The target is an HTH merR-type domain-containing protein from Actinomycetes.

Target sequence: MEGLTSIRAVADHFGLPISTLHYWERRGLITPRRHAGSRHYDTDQLYRIALVQMWRDTGTMSIDEIARVLDDDPGWRDIVAARADAITAHMAKLDAARNYLAYLLTCGHPGPLERCPSFRSEVDVPGRPAARPRRPVPVANRPAPAA

Starting minibinder: GEQEEHLREIRRDKREMKRDLRRLIRRLRRIIRRNPGSKRAKKARRIARRLKKALGRFVKRVDEVIKNGLNITVEAVMDLEMDVVYEAHELLDQ

Backbone model:
């Protein structure tokens, strides 16, 4: 058994408020030991704190998802995989949006963007079909295929 | 000496916990401002009022620990208010 680290030392090291550590404890994410009347954490709990912090700071997982992954849930790999897939799909949408904005910035037209000839030539509107293939657009804004 | 170092630690922990609780209150008030009539805002208002009272009780109790030289940690005093702190975190995490 490695040594114990006080809650004050944990809070200082990770830059976490003590109220957050109490909340995670009450949610079952971390389990301190009582030593001399205060909370202390063994090495395993320090690594759990690091995991929870990482997933919360990055927005990677919700508290409920983290709790299921850490609580011996036999399906935890499926939870992690599904979250990774959702992130990948969102990245693809953001990448397409970023690329389209970068394309629009290449417009040299001195007027308002909606009057840019390059933009207008790629867009279908009633009575004015696109004159050339369009750069990829954000998936969220893409017209649905004809059904 | 040793007693003065202990008191210095209690006062530091008091300041940090006050700052922490005040931050929670500010975050709840932001929810209220963004959607004042919403169900979430009504809940945030109730929790913020309770948390403000909890902050007052916390400060009084820690000041008593300092005044009387009690052998009680700031953490132990804060445990008495953890129900409302928990509710605040639950709402903010949604």
């Amino acid at each position: 058994m490695e040594g114990l680290t006080s809650i004050r030392a944990v809070a200082d090291h990770f830059g976490l408020p003590i109220s957050t550590l109490h909340y995670w404890e009450r949610r079952g994410l971390i389990t301190p030991r009582r030593h001399a009347g205060s909370r202390h954490y063994d090495t395993d709990q320090l690594y759990r704190i690091a995991l929870v912090q990482m997933w919360r700071d990055t927005g990677t997982m919700s508290i409920d998802e983290i709790a299921r992954v850490l609580d011996d849930d036999p399906g935890w790999r499926d939870i992690v995989a599904a979250r990774a897939d959702a992130i990948t799909a969102h990245m693809a949408k953001l990448d397409a949006a970023r690329n389209y904005l970068a394309y629009l910035l290449t417009c040299g037209h001195p007027g308002p963007l909606e009057r840019c000839p390059s933009f207008r030539s790629e867009v279908d509107v009633p009575g004015r079909p696109a004159a050339r293939p369009r750069r990829p657009v954000p998936v969220a804004n893409r017209p649905a295929p004809a059904a | 000496g040793e007693q003065e170092e202990h008191l210095r630690e209690i006062r530091r922990d008091k300041r940090e916990m006050k700052r922490d609780l005040r931050r929670l209150i500010r975050r709840l008030r932001r929810i209220i401002r963004r959607n004042p009539g919403s169900k979430r805002a009504k809940k945030a208002r109730r929790i913020a009022r309770r948390l403000k009272k909890a902050l007052g009780r916390f400060v009084k109790r820690v000041d008593e620990v300092i005044k009387n030289g009690l052998n009680i940690t700031v953490e132990a005093v804060m445990d008495l208010e953890m129900d409302v702190v928990y509710e605040a975190h639950e709402l903010l995490d949604q």

All structures and binding changes described here are computed predictions, with no measurement to confirm them.

What do E75P and M78L, both in the binder's third helix, do in round 1?

Result: The pair is predicted to improve binding and becomes the incumbent. E75 had a salt bridge and a hydrogen bond with target R39; proline instead rests against target I18, and its backbone hydrogen bonds to target H22. M78 had no stable partner, whereas leucine meets target S19 and H22. The new packing may outweigh the lost polar contacts, which include binder D79's bridge to target R34, but neither replacement can be credited alone.

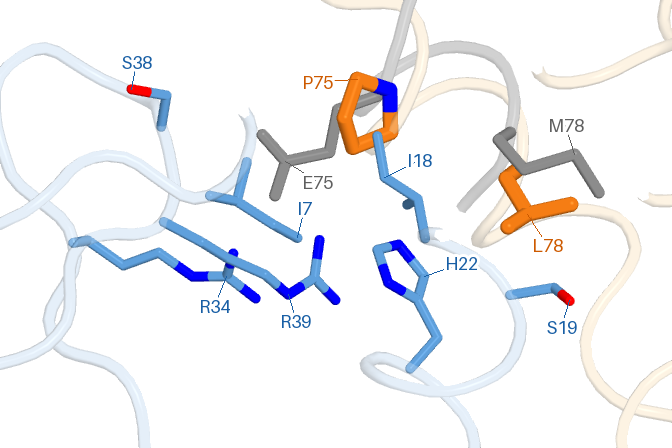
E75P and M78L, with old side chains in gray, new ones in orange, and target residues including I18, S19, H22 and R39 in blue. Each close-up shows one of several predicted models, with close polar atoms joined by dashes; the text follows the consensus of the predictions, so the two can differ.

How do M17W in helix 1 and H89I in helix 3 fare in round 2?

Result: This variant is predicted to bind worse and is dropped. Tryptophan reaches beyond methionine's partner, target I18, to S19 and H22. Isoleucine stays against target Y23 but lacks histidine's hydrogen bond to S19 and contact with T20. Helix 1's salt bridges also rearrange, so the cost has several possible sources.

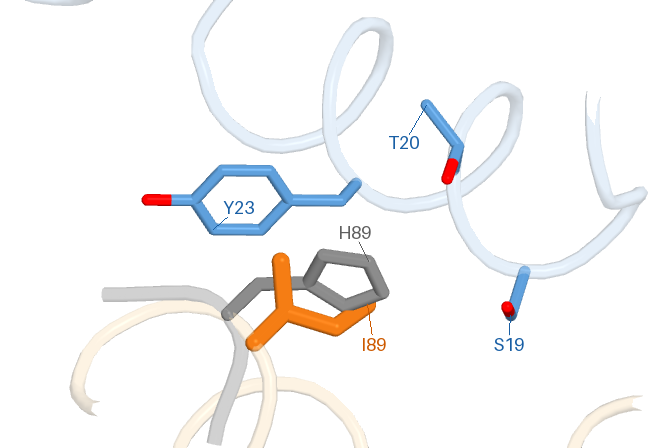
H89I beside target S19, T20 and Y23.

What happens in round 3, with P75K and D79Y in helix 3?

Result: Binding is predicted to be far worse, and the incumbent stays. P75 sat against target I18, and D79 paired with target R39. The variant cannot be placed reliably, so its contacts are unknown, though adding a positive charge and removing a negative one near an arginine is plausibly unfavorable.

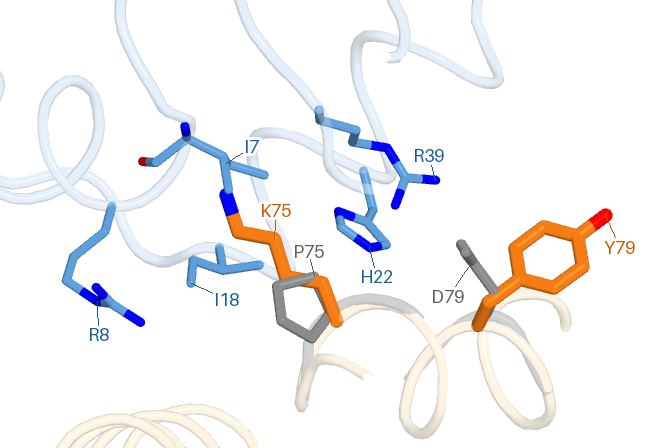
P75K and D79Y laid onto the incumbent's pose, near target I18, H22 and R39.

Further along helix 3, what comes of D83G and Y86D in round 4?

Result: They are expected to reduce affinity sharply and are discarded. No dependable binding pose emerges. Glycine cannot reproduce D83's salt bridge to target R26 and tends to loosen helices, while aspartate lacks the broad ring that Y86 laid against target Y23, R26 and R27. Either loss could matter.

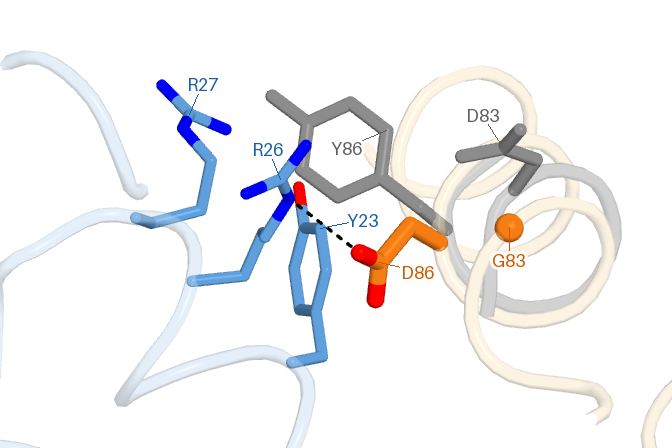
D83G and Y86D with target Y23, R26 and R27.

Round 5 makes E9D and D20N in helix 1. How does the design respond?

Result: The combination is predicted to be very damaging and is not kept. E9 formed a salt bridge with target R8, and D20 hydrogen bonded to the side chain and backbone of target S19. The new geometry is uncertain. S19 lies near the start of a target helix, where exposed backbone NH groups often favor a charged carboxylate over a neutral amide.

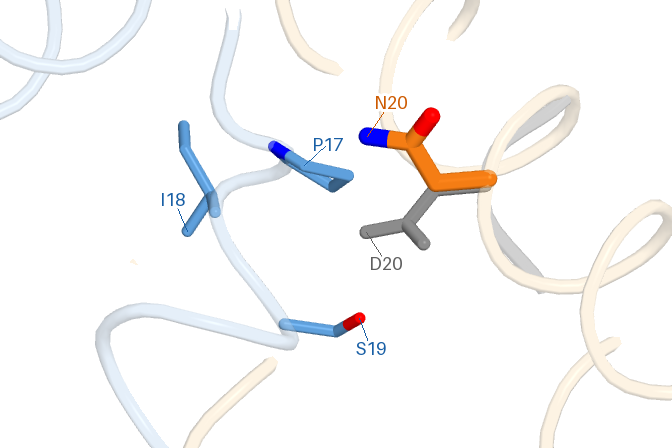
D20N superimposed on the incumbent's pose, with target P17, I18 and S19.

What about L78M and H89F, both in helix 3, in round 6?

Result: Much weaker binding is predicted, so the incumbent holds. Position 78 reverts from the leucine touching target S19 and H22 to a more flexible methionine. Phenylalanine keeps a ring at 89 but cannot supply histidine's hydrogen bond to target S19. Without a trustworthy pose, these remain possible explanations.

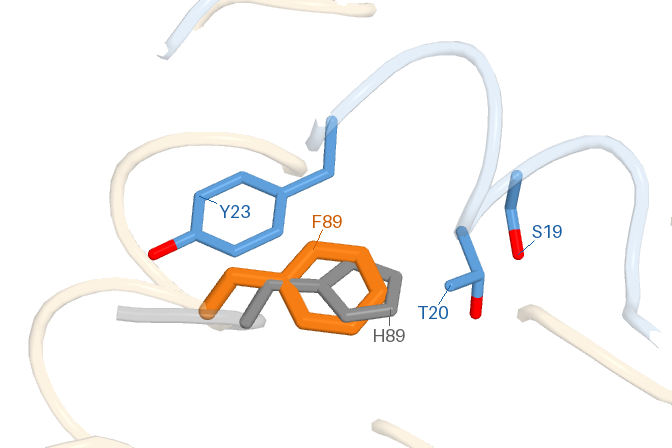
H89F next to target S19, T20 and Y23.

Round 7 pairs D13E in helix 1 with Y86L in helix 3. What follows?

Result: The pair is predicted to impair binding severely and is set aside. D13 only grazed target R8, while Y86 lay across target Y23, R26 and R27. The variant's placement is unresolved, but together with round 4 it suggests that a flat aromatic ring suits this patch better than a smaller side chain, whether charged or greasy.

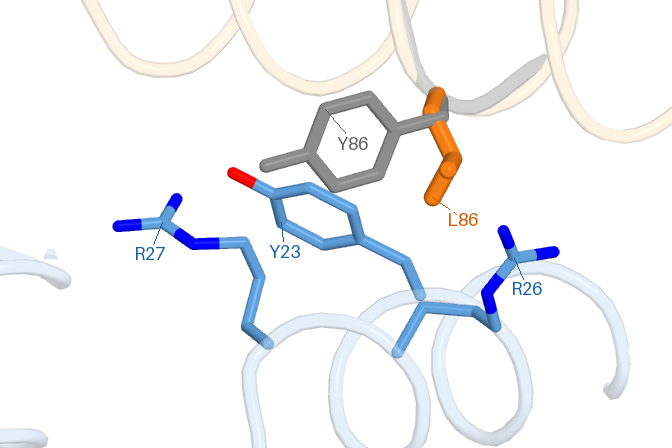
Y86L among target Y23, R26 and R27.

What if D13E comes with another helix 1 replacement, D20L, in round 8?

Result: Affinity is expected to fall steeply, and neither replacement is kept. There is no reliable pose to inspect, but a leucine side chain cannot make D20's hydrogen bonds to target S19. That fits round 5, although D13E is never tested alone and may share the cost.

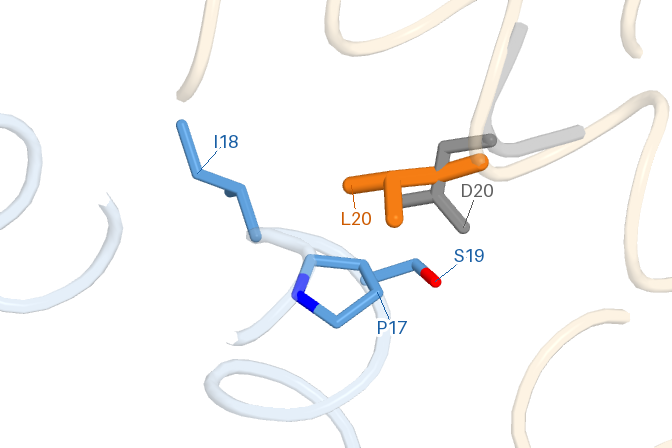
D20L overlaid on the incumbent's pose, beside target P17, I18 and S19.

What does a single replacement in helix 3, A76E, do in round 9?

Result: It is predicted to be advantageous and joins the incumbent. Alanine made no lasting contact, whereas glutamate forms salt bridges with target R34 and R39 and leans on S38. A longer, negative side chain appears to complement these positively charged strands. Meanwhile, target R8 switches its salt bridge from binder E9 to E16.

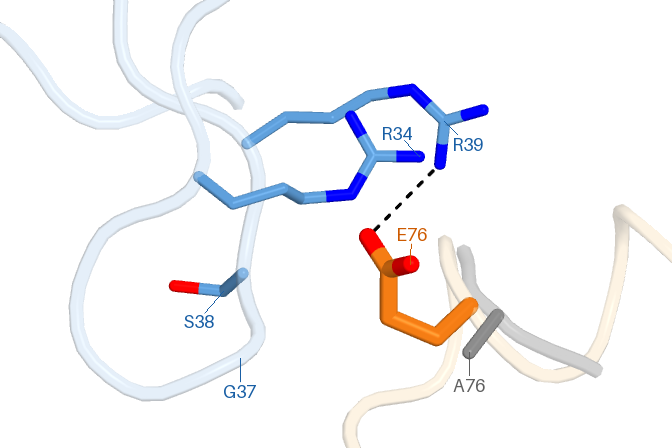
A76E with target R34, G37, S38 and R39.

How does M82I, in the middle of helix 3, fare in round 10?

Result: It is predicted to be tolerated, with binding about level, so the incumbent retains M82. Isoleucine still touches target H22, but the backbone hydrogen bond to target R26 disappears. The shared packing may matter more than that bond.

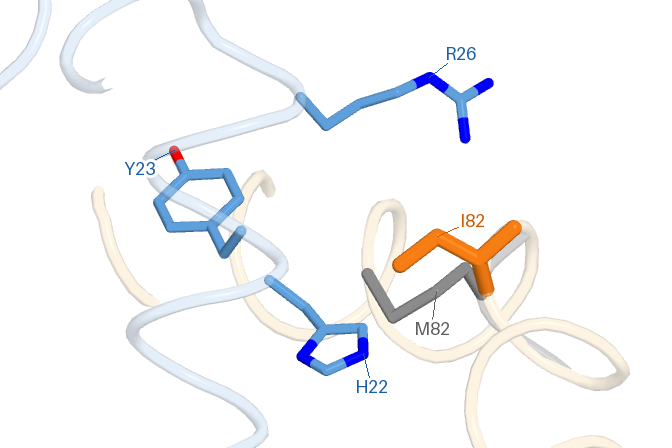
M82I near target H22, Y23 and R26.

Round 11 brings M17S in helix 1 and D79R in helix 3. What is their effect?

Result: They are predicted to impair binding and are left behind. Serine loses methionine's hold on target I18. Arginine gains a hydrogen bond to target H22 and a salt bridge to target E25, but sets a positive charge beside target R39, formerly D79's partner. Repulsion and lost packing may outweigh those gains.

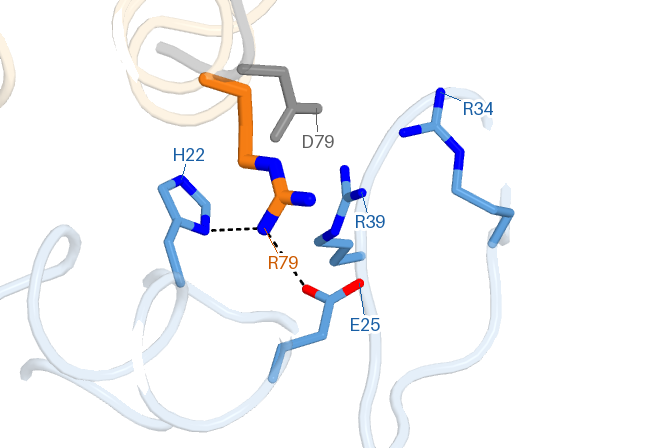
D79R amid target H22, E25, R34 and R39.

Where do R12Q in helix 1 and L78H in helix 3 lead in round 12?

Result: The variant is predicted to bind far worse, leaving the incumbent unchanged. Glutamine removes the charge that paired R12 with target D12, along with its possible repulsion of target R8. Histidine puts a polar ring where leucine fitted against target S19 and H22. The modelled complex is too uncertain to separate these effects.

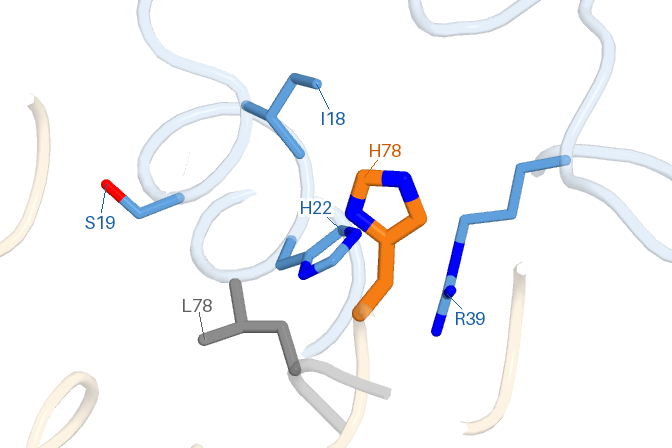
L78H with target I18, S19, H22 and R39.

What does P75Y in helix 3 do by itself in round 13?

Result: It is expected to reduce affinity greatly, so proline stays. Tyrosine still contacts target I7 and I18, but the backbone hydrogen bond to target H22 is gone. Binder E76 loses target S38 and R39, and binder L78 loses target S19, although binder D79 gains a bridge to target R34. The bulky ring seems to displace its neighbors.

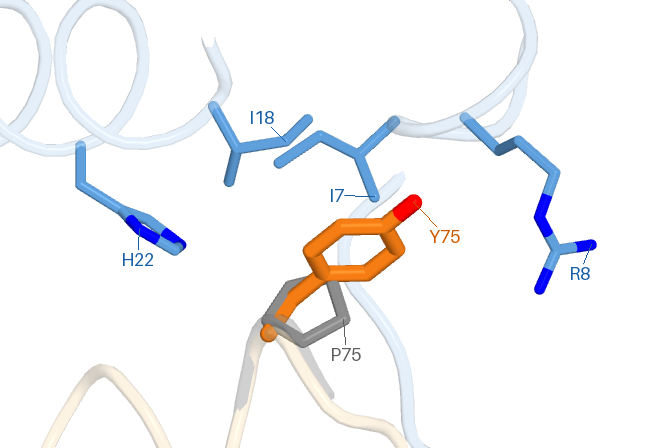
P75Y beside target I7, R8, I18 and H22.

In round 14, what happens with E16N in helix 1 and E76F in helix 3?

Result: A large loss of binding is predicted, and both are rejected. E16 paired with target R8 while sitting near the like charge of target D12, and E76 bridged target R34 and R39. The new contacts cannot be established, but neutral side chains cannot form those salt bridges, a likely cost given round 9.

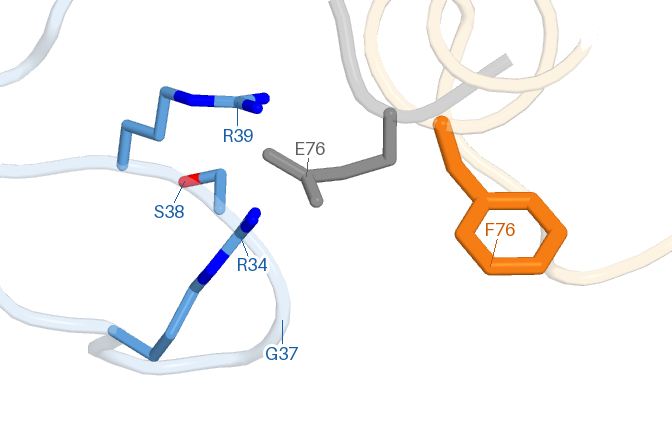
E76F near target R34, S38 and R39.

How do L80E and D93S, both in helix 3, play out in round 15?

Result: Together they are expected to enhance affinity, and both enter the incumbent. Position 80 has no steady contact before or after. D93 hydrogen bonded to target Y23, while serine merely brushes target Y23 and I63. Binder E76 gains a hydrogen bond to the backbone of target R39, but the replacements' own contacts do not explain the gain.

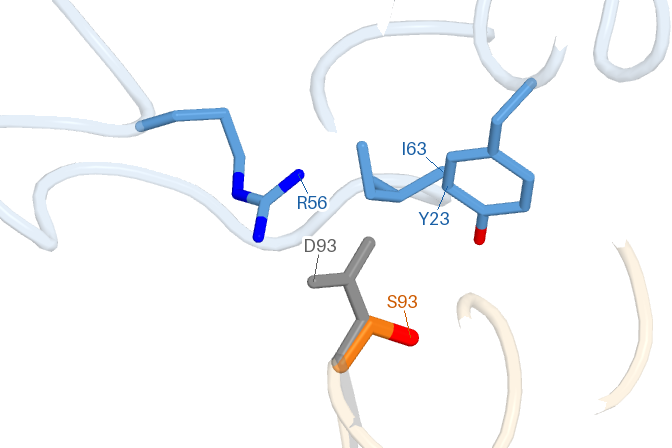
D93S with target Y23, R56 and I63.

Round 16 places E76K and S93Y at opposite ends of helix 3. What changes?

Result: This design is predicted to bind worse and is not carried forward. Tyrosine settles against target Y23, R56 and I63, where serine made little contact. Lysine, however, gives up all of E76's contacts with target R34, S38 and R39. The charge reversal probably costs more than any benefit from the added packing.

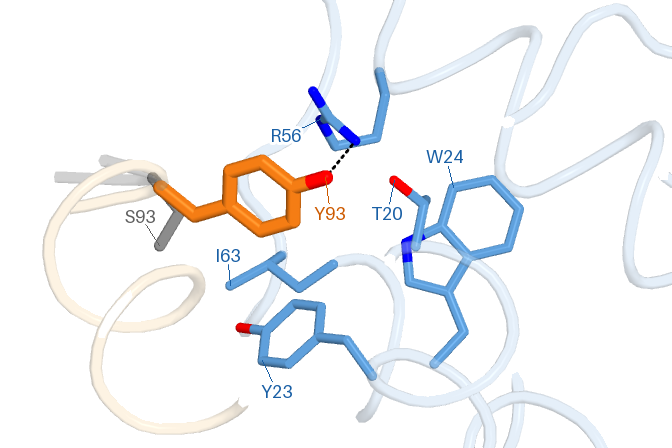
S93Y among target Y23, W24, R56 and I63.

What do M17H in helix 1 and P75I in helix 3 bring in round 17?

Result: They are predicted to be highly damaging, and the incumbent stands. Both positions keep their packing partners, target I18 for histidine and target I7 and I18 for isoleucine. Yet the backbone hydrogen bond to target H22 vanishes, as do binder D20's bond to the target S19 backbone and binder E76's bridge to target R34. As in round 13, proline's shape may be what aligns this region.

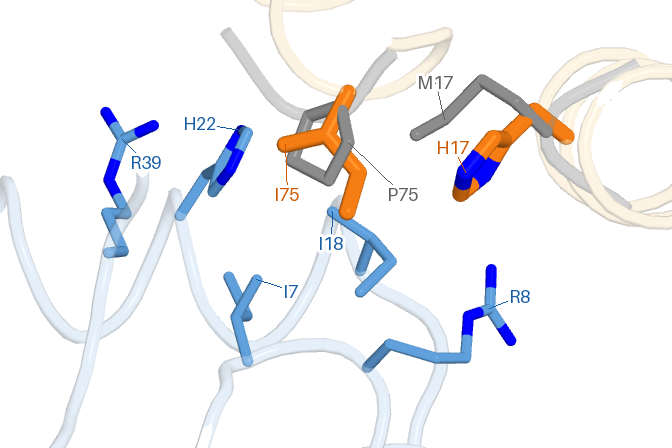
M17H and P75I near target I7, I18 and H22.

How do the helix 3 neighbors H89F and E90D fare in round 18?

Result: The pair is expected to reduce affinity and is not adopted. Phenylalanine touches target S19 and Y23 but loses T20 and the hydrogen bond to S19. Aspartate seems too short to keep E90's hydrogen bond to target Y23 and salt bridge to R27. Binder D20 also loses its hydrogen bonds to target S19.

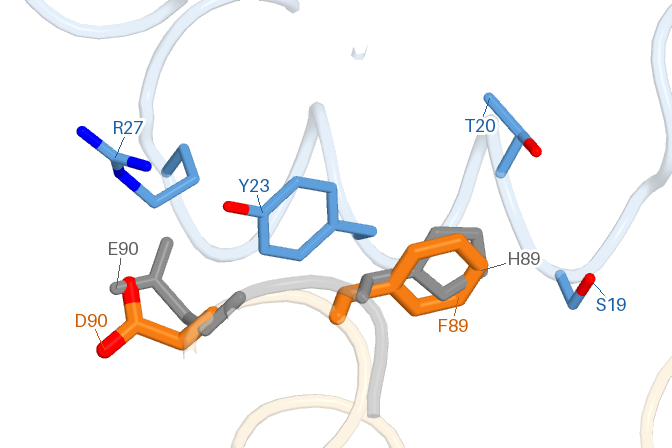
H89F and E90D with target S19, T20, Y23 and R27.

The best design overall is the incumbent from round 15. It carries E75P, A76E, M78L, L80E and D93S, has a confidently modelled interface, and is predicted to bind far better than the start.

Final sequence: GEQEEHLREIRRDKREMKRDLRRLIRRLRRIIRRNPGSKRAKKARRIARRLKKALGRFVKRVDEVIKNGLNITVPEVLDEEMDVVYEAHELLSQ

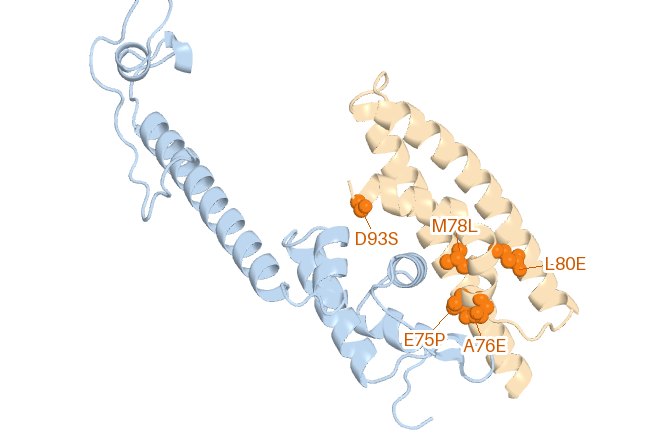
The final complex, with the target in pale blue, the binder in pale orange, and side chains that differ from the start as orange spheres.

For this target, the predictions favor a binder whose third helix combines snug packing with well-placed negative charge. They prefer proline at 75 against target I7 and I18, leucine at 78 against target S19 and H22, and methionine or isoleucine at 82 against target H22. Around these, binder E76 and D79 face the target's R34 and R39 patch, while binder D83 and E90 pair with target R26 and R27. The evidence is clearest for P75 and E76, since each position was changed alone.

Paired replacements also support, less directly, the aromatic binder Y86 against target Y23, hydrogen bonds from binder D20 and H89 to target S19, and the nonpolar binder M17 on target I18. The predictions argue against bulk at 75, positive charge near target R34 and R39, and nonpolar side chains in place of the hydrogen bond partners of target S19.